Target, dihydrofolate reductase: MTGPELFLVFARAQNGVIGQNGRLPWHIPADLAHFKRLTMGTPMIMGRATYDSLPGVLPGRRHIVLTRDEDWSGEDAEIAHDFDSAIHLANAARIAVIGGADVFAQAMPLARRIEMTEVHRDFEGDVTMPAPPADEWEETGRTDCPEDGNRPAYSFVTLRRRA

Starting design, a 92-residue minibinder: MDKEIREKMKELLNEMDLLMMELAHISGRQAERLKEIRKEFNKRKKEFLKYYRMASPENRKLVKEYFETLLRGYKKGYRKALKKVEEYRRKQ

Predicted structure:
């Protein structure tokens, strides 16, 4: 066990969509509560698009924004210009990675855990992600939640990297 | 009693946090939902402040920074959502 534990947090539709126009194409209140529980007290690494998609600064969690733009600044944001610098800046035993797709791709080789919400419906979107490969990632937890009115069924899934 | 006040404040902050996070999902055509969010947030803020004034100095300290950060986030998120609603209406 060397270095901090990086874990990815994202929701993924049945067809692989994770975003549309810089936001989630669904609204699932239980998933918002789940996200809060997972990230509270933990620094969050994200790209600019994800930062801009937040309503504002989320209390109780540091915002580390990964951008190549040296002149960019954001309210209550810490800035890093490459992924290794972001990890160093986080300076924590556990670090959440919350998107977008490019930041997930950079984090994936280093991550040991994924907290994925499976949204059991197809959605239109402009950002997709493949399912984590089953030969690399073992499902170690699952909570299934049924469809509720206009809200799709979903599952909270914990994946850990296979030894 | 002091424990009960702390727990009520935390409950209200959680509800307000979720309302704030919902603002990111408001589309331009959802003016009525945006009004509901504002009403529900303000109702809970008023109730939170009632308990905050009753709370011990120790319990106020525990929640103060979280509450202040939450208010800043809500104001920004509300402006973003309102802008989307206003832009939609101009195009109708």
């Amino acid at each position: 066990m060397t270095g901090p534990e990086l874990f990815l947090v994202f929701a993924r539709a049945q067809n692989g969509v994770i975003g549309q126009n810089g936001r989630l194409p669904w609204h699932i209140p239980a998933d918002l509560a789940h996200f809060k529980r997972l990230t509270m007290g933990t620094p969050m690494i994200m790209g600019r698009a994800t930062y801009d998609s937040l309503p504002g600064v989320l209390p109780g969690r540091r915002h580390i924004v990964l951008t190549r733009d040296e002149d960019w600044s954001g309210e209550d944001a810490e800035i890093a210009h490459d992924f290794d610098s972001a990890i160093h800046l986080a300076n924590a035993a556990r670090i959440a990675v919350i998107g977008g797709a490019d930041v997930f791709a950079q984090a994936m080789p280093l991550a040991r855990r994924i907290e994925m919400t499976e949204v059991h419906r197809d959605f239109e979107g402009d950002v997709t992600m493949p399912a984590p490969p089953a030969d690399e990632w073992e499902e170690t937890g699952r909570t299934d939640c049924p469809e509720d009115g206009n809200r799709p069924a979903y599952s909270f899934v914990t994946l850990r990297r296979r030894a | 009693m002091d424990k009960e006040i702390r727990e009520k404040m935390k409950e209200l902050l959680n509800e307000m946090d979720l309302l704030m996070m919902e603002l990111a999902h408001i589309s331009g055509r959802q003016a009525e939902r945006l009004k509901e969010i504002r009403k529900e947030f303000n109702k809970r803020k008023k109730e939170f402040l009632k308990y905050y004034r009753m709370a011990s100095p120790e319990n106020r300290k525990l929640v103060k920074e979280y509450f202040e950060t939450l208010l800043r986030g809500y104001k920004k998120g509300y402006r973003k959502a309102l802008k989307k609603v206003e832009e939609y209406r101009r195009k109708q």

The binder's first helix lies against the target's helical Leu32, Ala33 and Lys36 and reaches the loop around His27. Its third helix follows the target loop from Pro55 to Pro59 and approaches the acidic Glu75 and Asp76.

All structures here are modeled, so every effect on binding is a prediction. Each candidate is compared with the reference, the best design up to that point. Substitutions are always in the binder, and the residues they touch are the target's.

Q: What happens with asparagine 14 to aspartate and tyrosine 66 to phenylalanine? Both original residues hydrogen bond to Lys36, and Tyr66 also rests on Met40 and Pro59.

A: A predicted gain, and this candidate becomes the reference. Asp14 forms a salt bridge with Lys36, while Phe66 gives up the hydrogen bond and lies against Met40, Pro59 and Gly60. The lysine gets a charged partner and the nonpolar patch keeps its ring, though either change could be responsible.

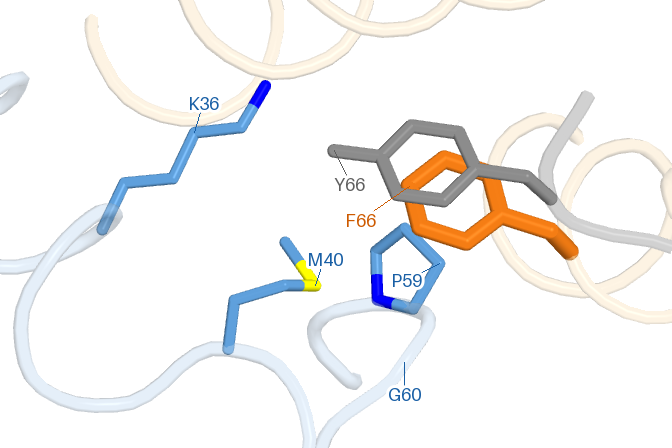
Tyrosine 66 to phenylalanine, with the old side chain gray, the new one orange, and target Lys36, Met40, Pro59 and Gly60 blue. In every panel, a dashed line is a polar contact in that particular model; the discussion ignores those that don't recur across predictions.

Q: How about phenylalanine 66 to methionine, threonine 69 to phenylalanine and lysine 80 to aspartate? Phe66 and Thr69 both touch Pro59, while Lys80 hydrogen bonds to the backbone of Asp52 and Leu54.

A: The predicted loss is large, with no reliable binding pose. Aspartate cannot donate hydrogen bonds as lysine does, but disturbed packing around Pro59 might matter as much.

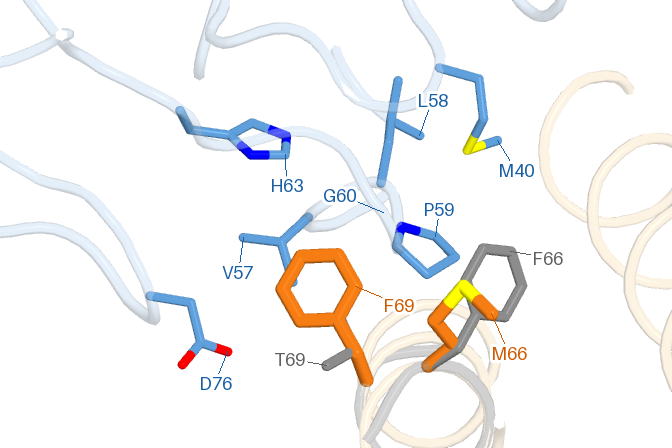
Phenylalanine 66 to methionine and threonine 69 to phenylalanine, overlaid on the earlier pose near target Met40 and Pro59.

Q: What of alanine 24 to isoleucine with arginine 72 to lysine? Ala24 sits against Pro55, and Arg72 pairs with Glu75 and Asp76.

A: This brings a large predicted loss. Ile24 still meets Pro55 and Lys72 keeps the salt bridges. The binder's Asp14 packs less against Lys36, but the contacts do not explain so big a drop.

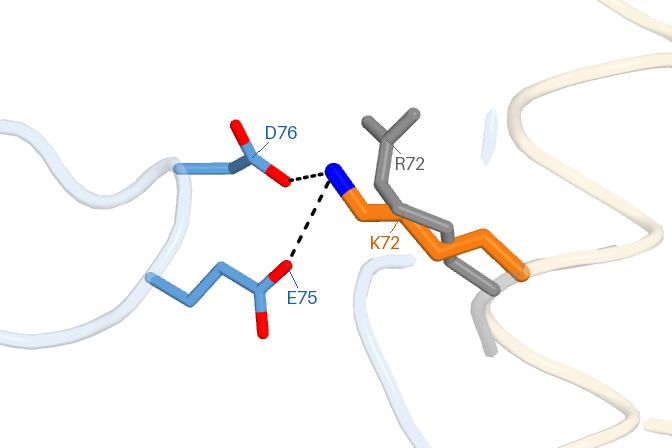
Arginine 72 to lysine, beside target Glu75 and Asp76.

Q: Suppose we combine arginine 72 to phenylalanine, lysine 80 to arginine and lysine 84 to glycine? Arg72 holds the acidic pair, Lys80 bonds to the target's backbone, and Lys84 sits near the like-charged Arg23.

A: A large loss is predicted, and the binder's placement becomes uncertain. Any relief from repulsion may be outweighed by losing the salt bridges and putting flexible glycine in a helix.

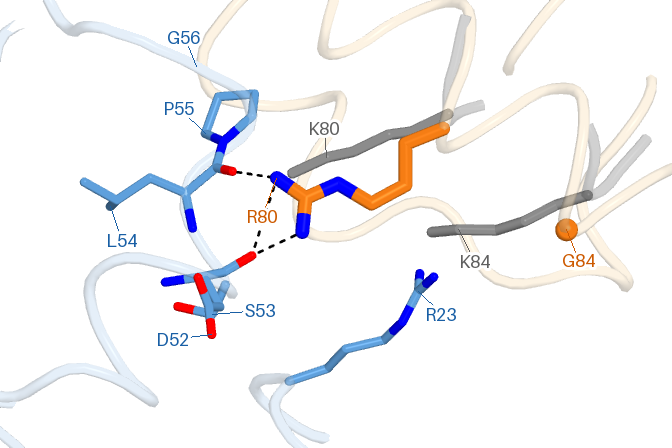
Lysine 80 to arginine and lysine 84 to glycine, near target Arg23, Asp52 and Leu54.

Q: What does methionine 21 to aspartate do alone? Met21 nestles against Leu32 and Phe35.

A: It causes a large predicted loss, leaving no trustworthy pose. Burying a charge against these oily side chains probably costs too much, since it must shed water without finding a good partner.

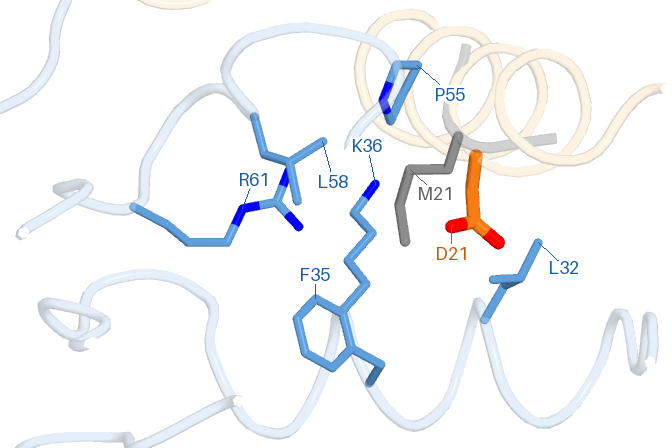
Methionine 21 to aspartate, overlaid on the earlier pose near target Leu32 and Phe35.

Q: And glutamate 22 to aspartate, leucine 70 to glutamate and arginine 72 to glutamine? The original residues meet His27, Pro59 and the acidic pair, respectively.

A: Again the predicted loss is large, without a convincing complex. Shortening one side chain, charging a nonpolar contact and neutralizing Arg72 could each contribute.

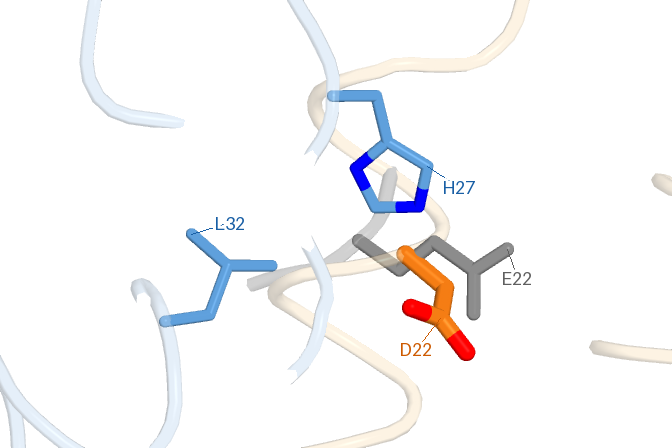
Glutamate 22 to aspartate, overlaid on the earlier pose by target His27 and Leu32.

Q: How does aspartate 17 to glycine fare? Asp17 forms salt bridges with Lys36 and Arg61 and touches Pro59.

A: The result is a large predicted loss. Gly17 makes no lasting contact, and the binder's Asp14 and Leu18 lose some hold on Lys36, although Met21 picks up Pro55 and Leu58. An acid linking these basic residues appears central, and glycine may also loosen the helix.

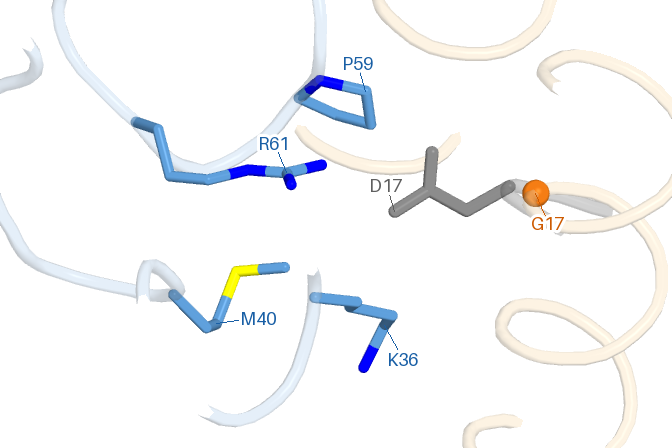
Aspartate 17 to glycine, near target Lys36, Pro59 and Arg61.

Q: What follows from leucine 70 to glutamate with lysine 80 to tyrosine? Leu70 lies on Pro59, and Lys80 reaches the backbone of Asp52 and Leu54.

A: A large predicted loss, with no settled pose. Glutamate is probably a poor match for proline's nonpolar ring, and tyrosine may not reproduce lysine's flexible reach.

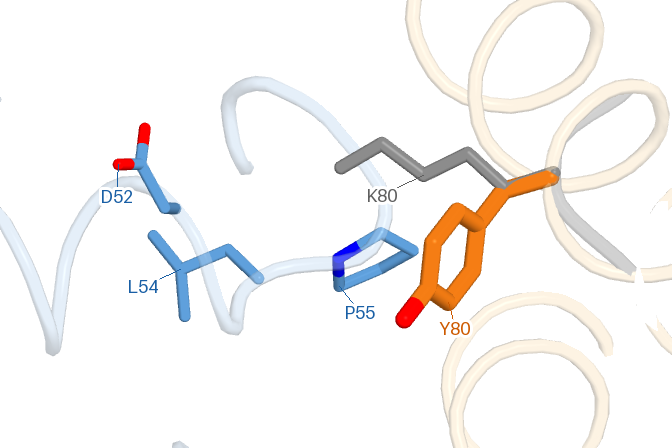
Lysine 80 to tyrosine, overlaid on the earlier pose near target Asp52, Leu54 and Pro55.

Q: What about leucine 18 to asparagine and threonine 69 to aspartate? Leu18 leans on Ala33 and Lys36, and Thr69 on Pro59.

A: Together they give a large predicted loss. Asn18 hydrogen bonds to Lys36 and Asp69 touches Val57 and Pro59, but the binder's Asp14 and Asp17 both shed contacts. The new polar groups seem a poor trade for nonpolar packing.

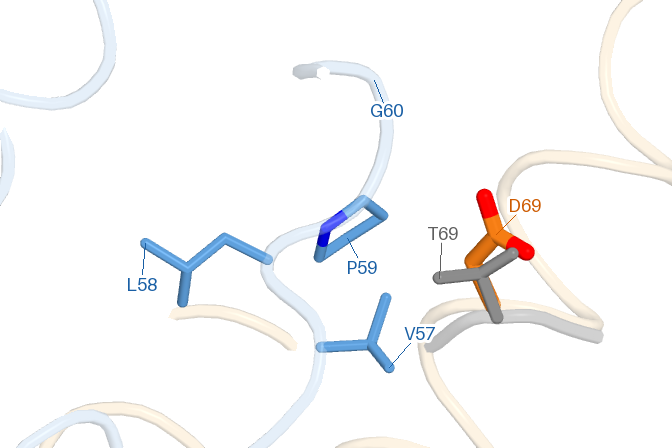
Threonine 69 to aspartate, beside target Val57 and Pro59.

Q: Where do leucine 18 to alanine and lysine 80 to histidine lead? Leu18 covers Ala33 and Lys36, while Lys80 bonds to the backbone at Asp52 and Leu54.

A: To a large predicted loss and a pose too uncertain to read. Both replacements are shorter and may fall short of their partners.

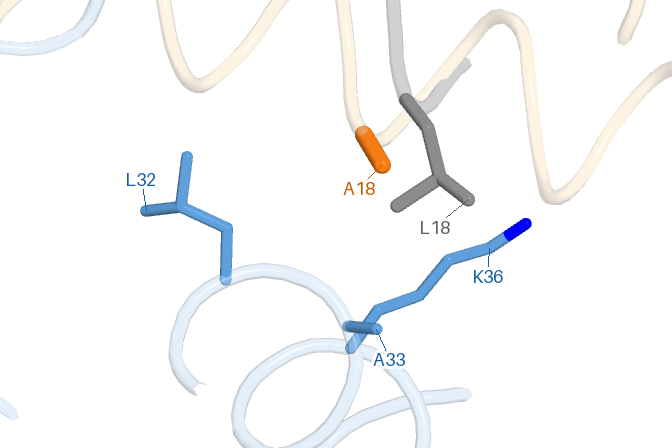
Leucine 18 to alanine, near target Leu32, Ala33 and Lys36.

Q: What is the effect of glycine 73 to serine? Gly73 only grazes Pro55, Gly56 and Val57.

A: A gain is predicted, and the serine joins the reference. It fits against Gly56 and hydrogen bonds to the backbone of Val57, probably filling a small gap. Elsewhere, the binder's Glu22 gains a hydrogen bond to His27 and its Lys76 pairs with Glu75, while Lys80 lets go of Asp52.

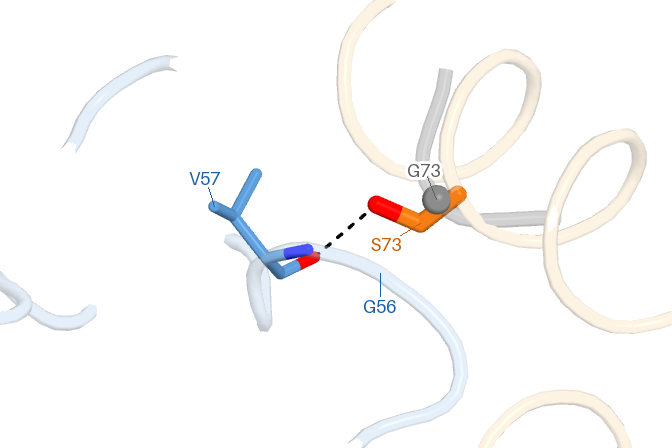
Glycine 73 to serine, against target Gly56 and Val57.

Q: How do leucine 18 to phenylalanine and alanine 24 to valine compare? Leu18 now contacts Leu32, Ala33 and Lys36, while Ala24 just brushes Arg23, Ser53 and Pro55.

A: They amount to a predicted loss. Val24 meets Pro55 and makes a backbone hydrogen bond with Arg23, but Phe18 trades leucine's partners for Pro29, and the binder's Met21 leaves Phe35. The extra bulk may shift the helix.

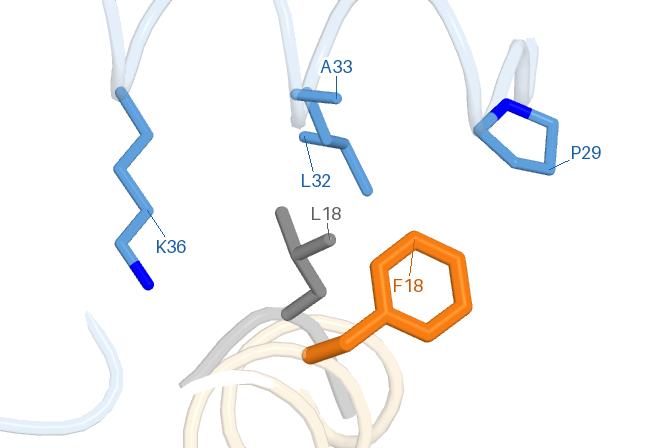
Leucine 18 to phenylalanine, among target Pro29, Leu32, Ala33 and Lys36.

Q: What comes of isoleucine 26 to tyrosine and serine 27 to tryptophan? Neither loop residue has a stable target contact.

A: The prediction is essentially unchanged, so the reference stays. Tyr26 skims Arg23 and Trp27 finds no steady partner, which suggests the rings have little to grip here.

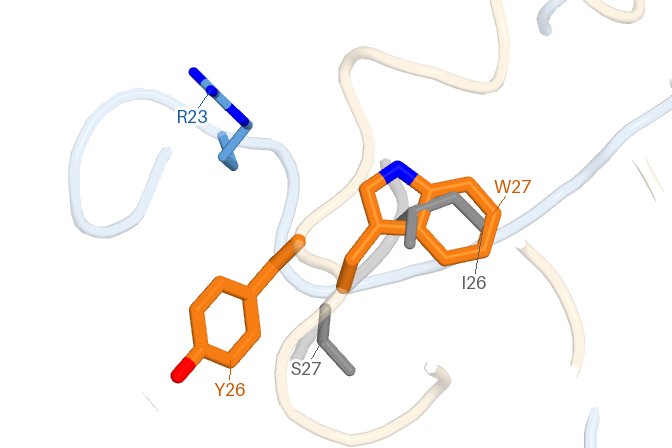
Isoleucine 26 to tyrosine and serine 27 to tryptophan, with target Arg23.

Q: What if leucine 18 to phenylalanine accompanies serine 73 to histidine and lysine 80 to isoleucine? Leu18 sits on the target helix, while Ser73 and Lys80 bond to the backbone of Val57 and Leu54, respectively.

A: A large predicted loss follows, with no dependable pose. Histidine may be too big for serine's space, and isoleucine's side chain cannot hydrogen bond, but the effects cannot be separated.

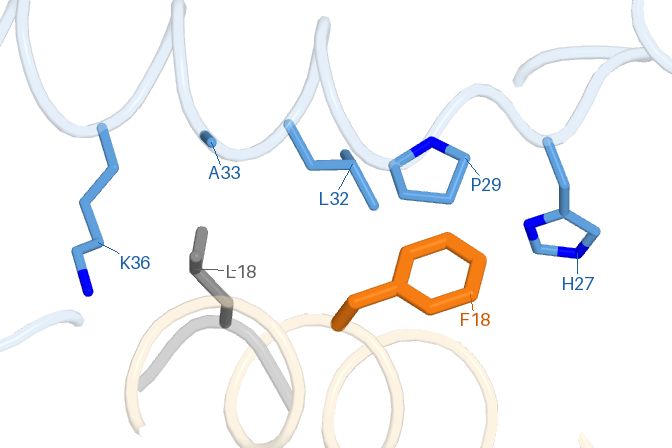
Leucine 18 to phenylalanine, near target Pro29, Leu32 and Lys36.

Q: How about aspartate 14 to tyrosine with aspartate 17 to methionine? Both aspartates pair with Lys36, and Asp17 also with Arg61.

A: The predicted loss is large, and no clear pose emerges. Removing both acids likely leaves this basic patch without charge partners.

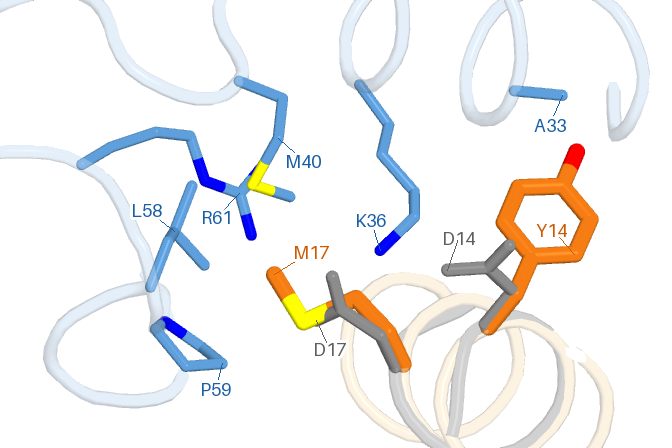
Aspartate 14 to tyrosine and aspartate 17 to methionine, overlaid on the earlier pose near target Lys36 and Arg61.

Q: What do histidine 25 to glutamine, glutamine 30 to methionine and asparagine 42 to glutamate bring? His25 touches Leu24 and Leu32, while the other two have no persistent target contact.

A: A predicted gain, and all three enter the reference. Gln25 lies against His27 and Leu32 and hydrogen bonds to the backbone of Ile28. Met30 also reaches His27, while Glu42 stays out of the interface. Closer engagement around His27 is a plausible cause, though no substitution is isolated.

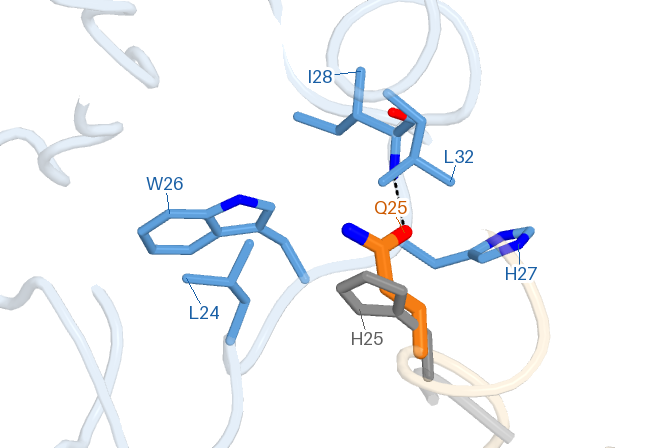
Histidine 25 to glutamine, beside target His27, Ile28 and Leu32.

Q: What happens with aspartate 14 to isoleucine and serine 27 to asparagine? Asp14 holds Lys36 through a salt bridge and a backbone hydrogen bond, while Ser27 hardly reaches Arg23.

A: This yields a large predicted loss and no credible pose. The missing salt bridge is the likelier cause, since position 27 tolerated tryptophan in an earlier candidate.

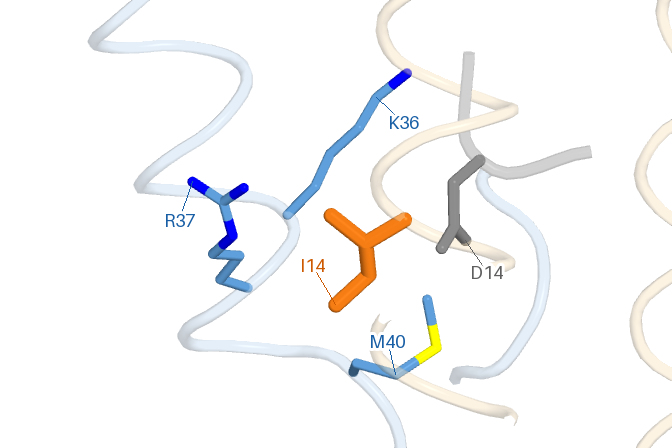
Aspartate 14 to isoleucine, near target Lys36, Arg37 and Met40.

The best design carries Asp14, Gln25, Met30, Glu42, Phe66 and Ser73. It shows a large predicted gain over the start, with a confidently modeled interface.

Final sequence: MDKEIREKMKELLDEMDLLMMELAQISGRMAERLKEIRKEFEKRKKEFLKYYRMASPENRKLVKEFFETLLRSYKKGYRKALKKVEEYRRKQ

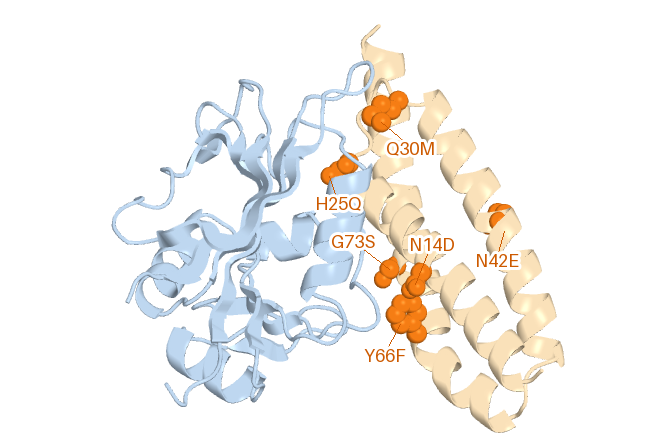
The final complex, with the target pale blue, the binder pale orange and side chains that differ from the start as orange spheres.

For this target, the predictions favor acids at binder positions 14 and 17, facing target Lys36 and, for position 17, Arg61. Beside them they favor nonpolar side chains: Leu18 on target Ala33 and Lys36, and Met21 on target Leu32 and Phe35. The binder's Gln25 and Met30 appear to suit the region around target His27.

On the third helix, the favored arrangement has Phe66, Thr69 and Leu70 around target Pro59, with a small hydrogen-bonding serine at 73 meeting the loop backbone. The binder's Arg72 and Lys76 face the acidic pair, and its Lys80 reaches the backbone of target Asp52 and Leu54.

The single substitutions give the clearest evidence: keep Asp17, keep charge out of position 21, and prefer serine to glycine at 73. The combined ones more tentatively warn against removing the acid at 14, resizing Leu18, adding acids at 69 or 70, and replacing Arg72 or Lys80. Large rings at binder positions 26 and 27 offer no predicted benefit.